# Refining a minibinder against a cupin domain

A tyrosine on a loop, flanked by an alanine and a nearby proline, marks the binding site on this target, a cupin domain-containing protein from Eubacteriales. The binder was a helical protein of 68 residues. All structures and binding outcomes here were computed, not measured.

Target sequence: TLWKIATGLKTPLSAFLEEPQTEYTVTGPDEANVVLGDGGKMRAYPLFAYDPVRSVETFYIEFDPECRHSSDKHDDGVEEHIFVLRGTLRLVLGDRPVEVSERQTIRFRADIPHAYQNVTRDRCEVYNTIFYPHH

Starting binder: GEKEELKRFLKEARELIKKIKNPEKREMFEKMLEKHEYRVKGGTPFENGIKRYNLKEWIKEIREAIAQ

Here is the predicted structure of the unmutated complex.
Amino acid sequence: TLWKIATGLKTPLSAFLEEPQTEYTVTGPDEANVVLGDGGKMRAYPLFAYDPVRSVETFYIEFDPECRHSSDKHDDGVEEHIFVLRGTLRLVLGDRPVEVSERQTIRFRADIPHAYQNVTRDRCEVYNTIFYPHH
Amino acid sequence: GEKEELKRFLKEARELIKKIKNPEKREMFEKMLEKHEYRVKGGTPFENGIKRYNLKEWIKEIREAIAQ
């Protein structure tokens, strides 16, 4: 059966037990699900929730002017990919600032202390995907 | 607080998983719970908000597995 094949491939059984309900999923920012940082100057909208099979989660994030959000290091091996949709993101990796401009992307190891800043006068909007290592 | 809510969701998930009838499926969800519990260790309020959302979405999957 499909579950025996999935087990033999070490894939979670749930990935094979159900027929796909749809061929695709469309998501967008939903105020009901927003998570706020820096007193509301940072608004993170989940687009695809973390799941153990894909080990990925995805966000649309808005940073108002003067937003500063610091993050302690993630677990070892966590990586983030950030595409800037609008404005400019200032990313501080450890103590090294990096500016990522509109339509650029950055890939960085998030298992070090890092901070997200918008030091401009315009709103910054990004698409952020977080990749977790498999264990 | 948000940490308290995370603990509540983890407890809810643990109890719900016990109700999954298929033993292989139940074991799979138990292993997933371990990963979620590991990720709930210390964090900022923002980070815990993200974890809360993830757990709420995952609990829906547990409930679907119970219904099967």

Each step was compared with the parent sequence, meaning the best design up to that point. Replaced residues always belong to the binder, and the partners they contact belong to the target.

## 1. H36Y, E47N and N54F

With H36Y, E47N and N54F applied, predicted binding was greatly reduced. His36 had packed against Tyr50, Glu47 had hydrogen-bonded to Ser71, and Asn54 to the Tyr50 backbone and Glu57. Phenylalanine's side chain cannot make such bonds, which may partly explain why no reliable pose emerged.

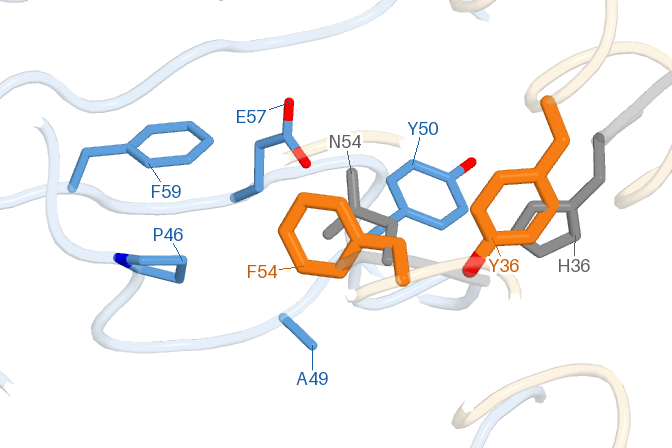
N54F and H36Y near target Tyr50 and Glu57, with old side chains gray, new ones orange and target residues blue. Each close-up shows one of several predicted models, with close polar atoms joined by dashes; only those that persist from model to model count as bonds in the text.

## 2. R39N and Q68N

Against the parent sequence, R39N with Q68N likely lost on binding, and its placement was uncertain. Arg39 had lain against Tyr50 and Tyr132, while Gln68 had no lasting partner. Asparagine may have been too short to reach those rings.

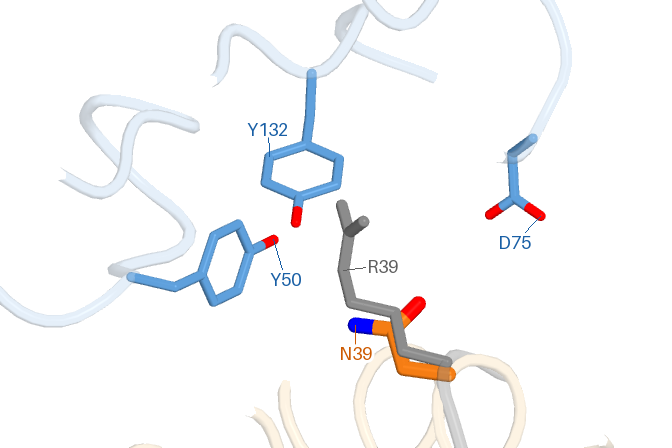
R39N overlaid on the parent pose, near target Tyr50 and Tyr132.

## 3. R39K and Y53F

According to the prediction, R39K and Y53F made the binder far worse at holding the target, with no dependable pose. Lysine kept the charge but lacked arginine's flat tip beside the target tyrosines. Phenylalanine removed the hydroxyl from a ring that had contacted Asn33, Pro46 and Ala49.

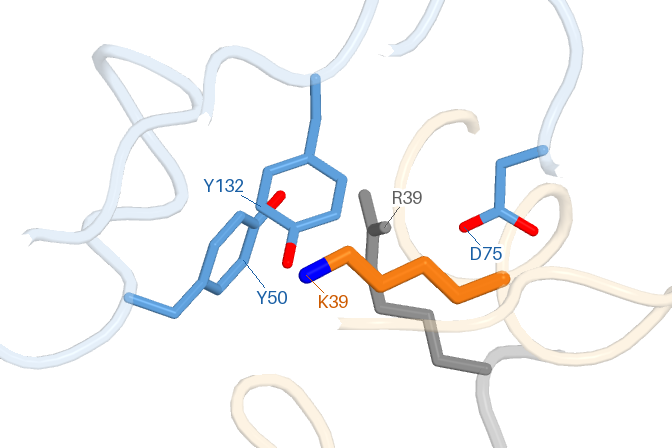
R39K beside target Tyr50, Asp75 and Tyr132.

## 4. K25V, M32L and F46Y

Once K25V, M32L and F46Y were made, the binder was expected to bind much worse and could not be placed reliably. Lys25 had only grazed Leu13, and Met32 had touched Pro52. Phe46 had nestled among Val35, Leu36, Gly37, Met42, Ala44 and His69, a largely nonpolar patch that may not suit a hydroxyl.

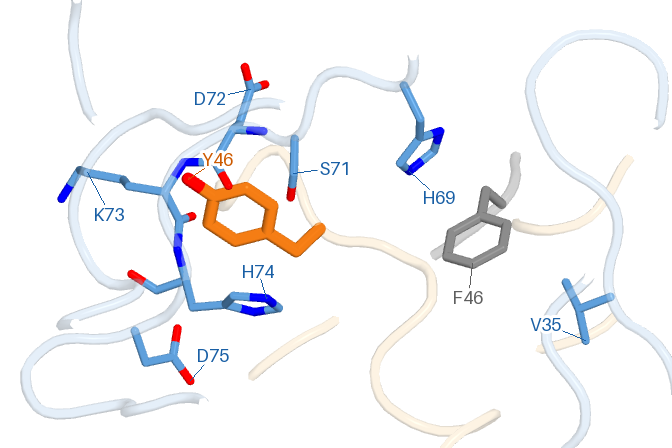
F46Y overlaid on the parent pose, near target Val35 and His69.

## 5. Y38H, R39N and Q68F

Given Y38H, R39N and Q68F, the binder was predicted to bind worse. It adopted a different pose, in which none of the new side chains held a contact. Tyr38 had rested on Asp75, and Arg39 on the target tyrosines, so shortening both may have loosened the second helix.

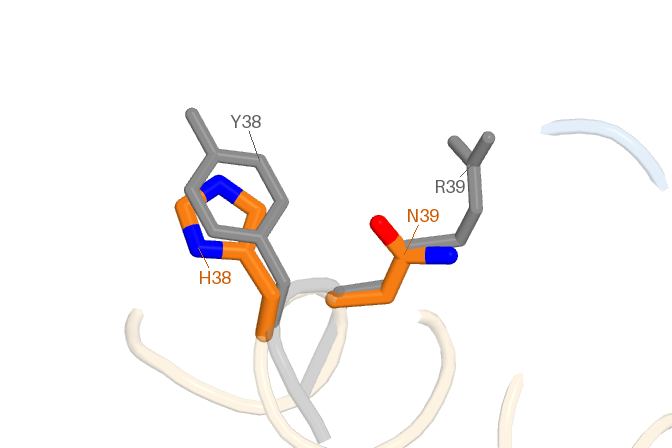
Y38H and R39N, with the parent binder laid onto the variant's pose.

## 6. F46A, I50L and N54S

Under the F46A, I50L and N54S variant, the modelled interaction was strongly disfavoured, leaving no trustworthy pose. Alanine removed the ring from the nonpolar patch, leucine reshaped a side chain that had met Val35 and Phe59, and serine shortened a hydrogen-bonding group. Any of these could have weakened the third helix's grip.

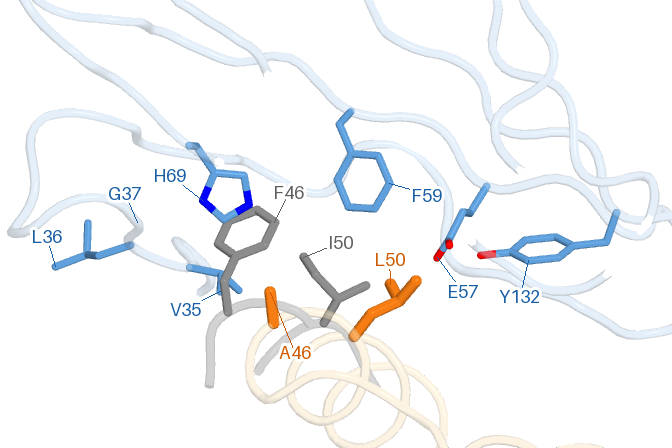
F46A and I50L overlaid on the parent pose, near target Val35, Phe59 and His69.

## 7. M32I and F46N

With M32I and F46N applied, predicted binding fell sharply and the pose was unresolved. Isoleucine put a branched side chain where methionine had met Pro52. The likelier cost was placing a small polar amide in the greasy site of Phe46.

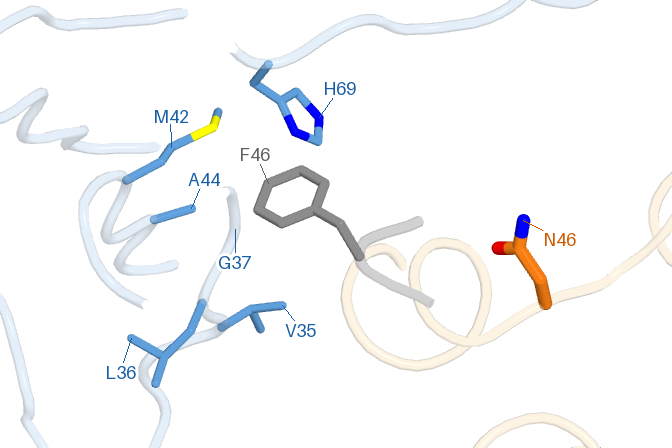
F46N overlaid on the parent pose, near target Val35, Met42 and Ala44.

## 8. M28F and K56R

Against the parent sequence, M28F with K56R likely lost by a wide margin, yielding no credible complex. Neither Met28 nor Lys56 had held a target contact, so the contacts did not explain the loss.

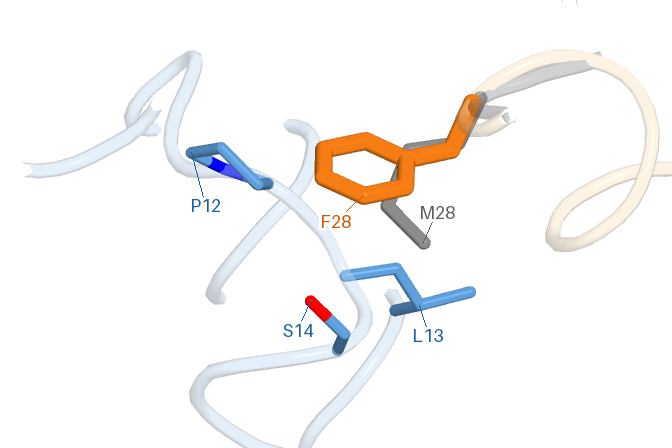
M28F overlaid on the parent pose, near target Pro12, Leu13 and Ser14.

## 9. M28D and E47N

According to the prediction, M28D and E47N left the binder much worse at holding the target, without a settled pose. Met28 had no regular partner, but Glu47 had bonded to Ser71, which the shorter asparagine might not reach. Aspartate also tends to destabilize the middle of a helix.

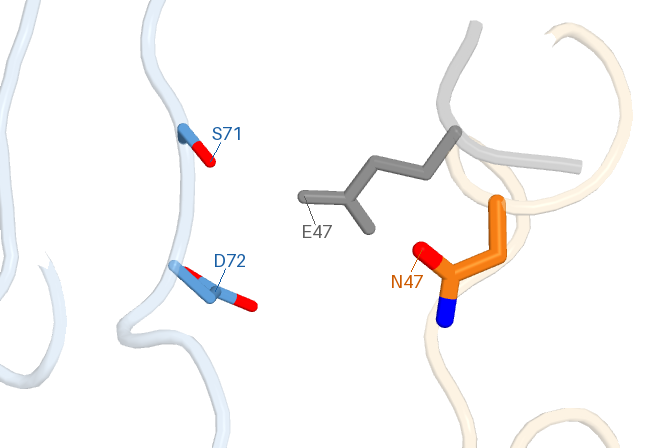
E47N overlaid on the parent pose, near target Ser71 and Asp72.

## 10. M28E, F46Y and Y53F

Once M28E, F46Y and Y53F were made, much weaker binding was expected, and the pose was doubtful. Beyond charging position 28, this added a hydroxyl at the Val35 patch and removed one near Asn33. Both aromatic replacements had appeared in earlier losses, though never alone.

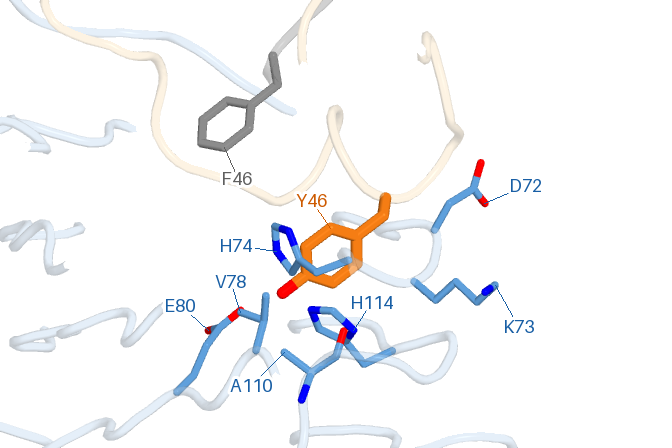
F46Y overlaid on the parent pose, near target Asp72, Lys73 and His74.

## 11. M28N and K41Y

Given M28N and K41Y, the binder was predicted to bind far worse, with no convincing placement. Neither Met28 in the second helix nor Lys41 in the following loop had engaged the target steadily, so the cause remained unclear.

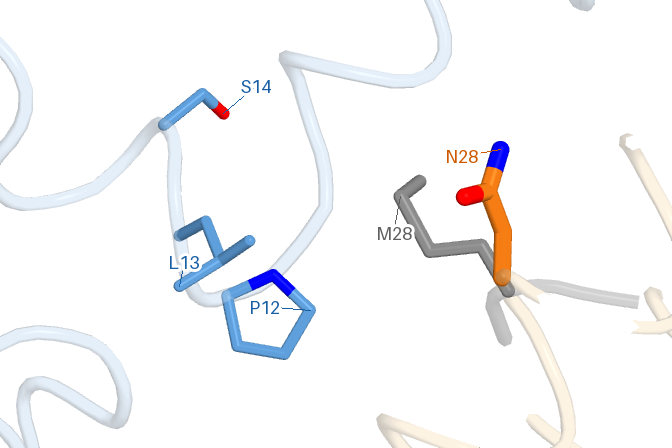
M28N near target Pro12, Leu13 and Ser14.

## 12. E24D and K41A

Under the E24D and K41A variant, the computed interaction was heavily disfavoured and the pose uncertain. These replacements shortened an acid and removed a positive charge, but neither position had a persistent contact to account for the result.

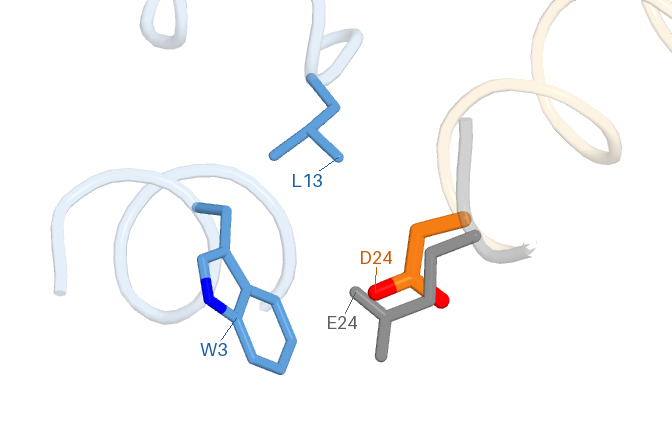
E24D overlaid on the parent pose, near target Trp3 and Leu13.

## 13. K25V, K35Y and R39F

With K25V, K35Y and R39F applied, predicted binding dropped steeply, and no firm pose was found. Lys25 had brushed Leu13, Lys35 had leaned on Pro52, and Arg39 on Tyr50 and Tyr132. Rigid rings may have fitted this surface less well than flexible chains.

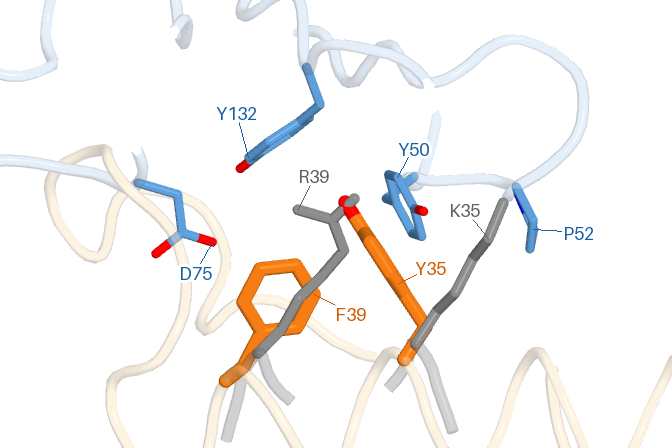
K35Y and R39F overlaid on the parent pose, near target Tyr50, Pro52 and Tyr132.

## 14. F9L and K35E

Against the parent sequence, F9L with K35E likely lost badly, with no reliable docking. Phe9 had no stable target contact, though it may have supported the binder's fold. K35E reversed the charge of a side chain lying against Pro52.

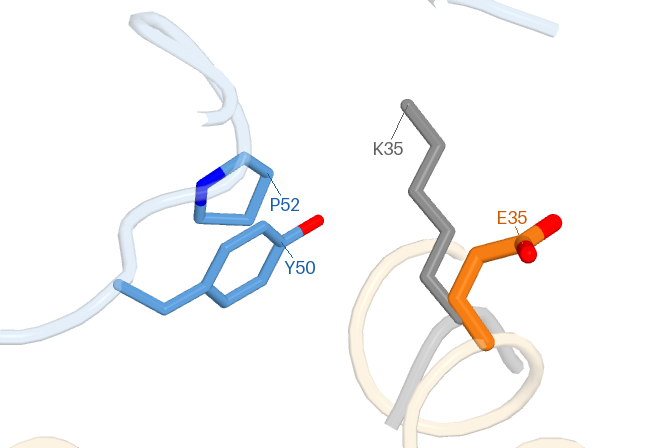
K35E overlaid on the parent pose, near target Tyr50 and Pro52.

## 15. E24L and R39I

According to the prediction, E24L and R39I made the binder about as good as before at holding the target. The pose shifted: Ile39 lacked arginine's tyrosine contacts, while Leu24 found Phe16, where glutamate had no partner. The gain may have offset the loss. The parent sequence was retained.

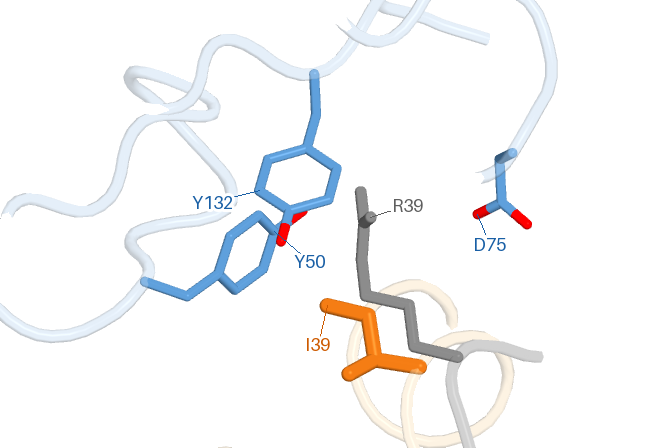
R39I near target Tyr50, Asp75 and Tyr132.

## 16. I50M and E57N

Once I50M and E57N were made, binding was expected to be far poorer, and no clear pose remained. Binder Ile50 had packed against Val35 and Phe59, and binder Glu57 against Ala49. Methionine's unbranched shape or asparagine's shorter reach may have spoiled that fit.

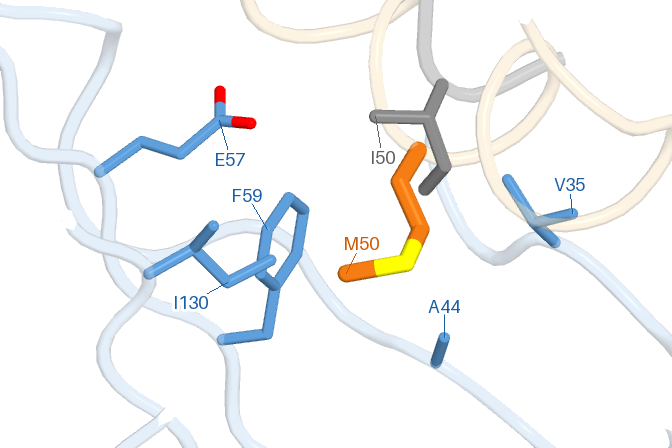
I50M near target Val35, Ala44 and Phe59.

## 17. K3L and E64R

Given K3L and E64R, the binder was predicted to bind better. Neither position, in the first and third helices respectively, held a target contact before or after. The benefit was perhaps indirect, through helix stability or overall charge. Both replacements entered the parent sequence.

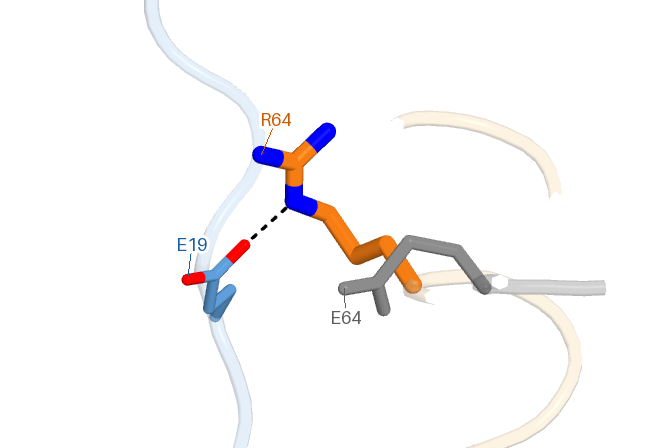
E64R near target Glu19.

## 18. M32N, R39M and W58F

Under the M32N, R39M and W58F variant, the modelled interaction was strongly favoured. Asn32 kept the Pro52 contact, and position 58 remained without a partner. Met39 still packed against Tyr50 and Tyr132 but gave up the salt bridge that the parent's arginine made with target Glu57. Its flexible, uncharged chain may have suited those rings.

Nearby, binder Lys35 gained a hydrogen bond to the Pro52 backbone, while binder His36 lost touch with that proline. No single replacement could be credited, and all three were carried forward.

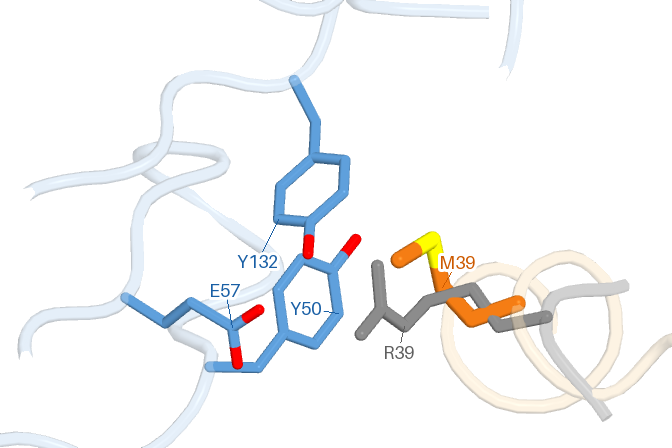
R39M beside target Tyr50, Glu57 and Tyr132.

## 19. N32L, F46W and G49W

With N32L, F46W and G49W applied, predicted binding was greatly reduced. Leu32 still met Pro52. Trp46 kept most of phenylalanine's partners but lost Leu36, and Trp49 pressed against Val35, which glycine had only skimmed. Two bulky rings may have crowded the patch.

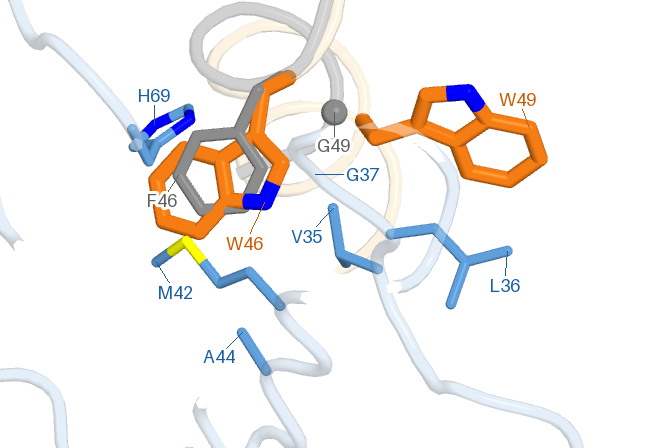
F46W and G49W near target Val35, Leu36 and Met42.

## What this target wants from a binder

The best design came from step 18 and carried K3L, M32N, R39M, W58F and E64R. It was predicted to bind far better than the start, with a confidently modelled interface.

Final binder: GELEELKRFLKEARELIKKIKNPEKREMFEKNLEKHEYMVKGGTPFENGIKRYNLKEFIKEIRRAIAQ

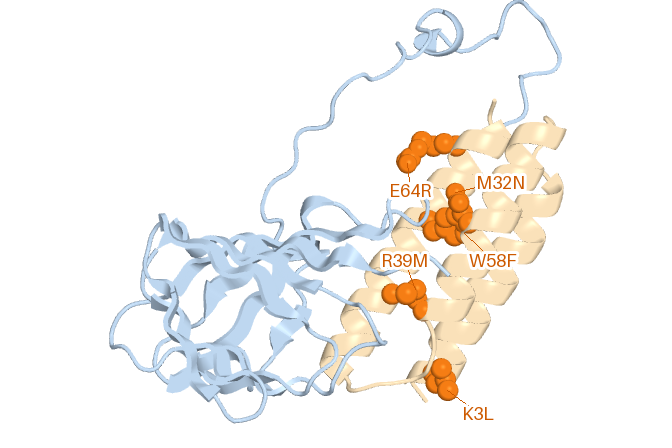
The final complex, with the target pale blue, the binder pale orange and side chains that differ from the start as orange spheres.

On the binder's third helix, the predictions favoured Phe46 and Ile50 against the nonpolar surface around target Val35, and Tyr53 against target Asn33, Pro46 and Ala49. They also favoured keeping Asn54, whose amide bonded to the target's Tyr50 backbone and Glu57.

On the second helix, the preferred design placed His36 and flexible Met39 against target Tyr50, with Asn32 and Lys35 at target Pro52. At the edge, binder Tyr38 met target His135, and binder Lys41 formed a salt bridge with target Asp75.

The predictions argued against smaller, larger or more polar residues at binder position 46, against losing the amide at 54, and against short side chains at 39. Since replacements always came in groups, these preferences remain inferences.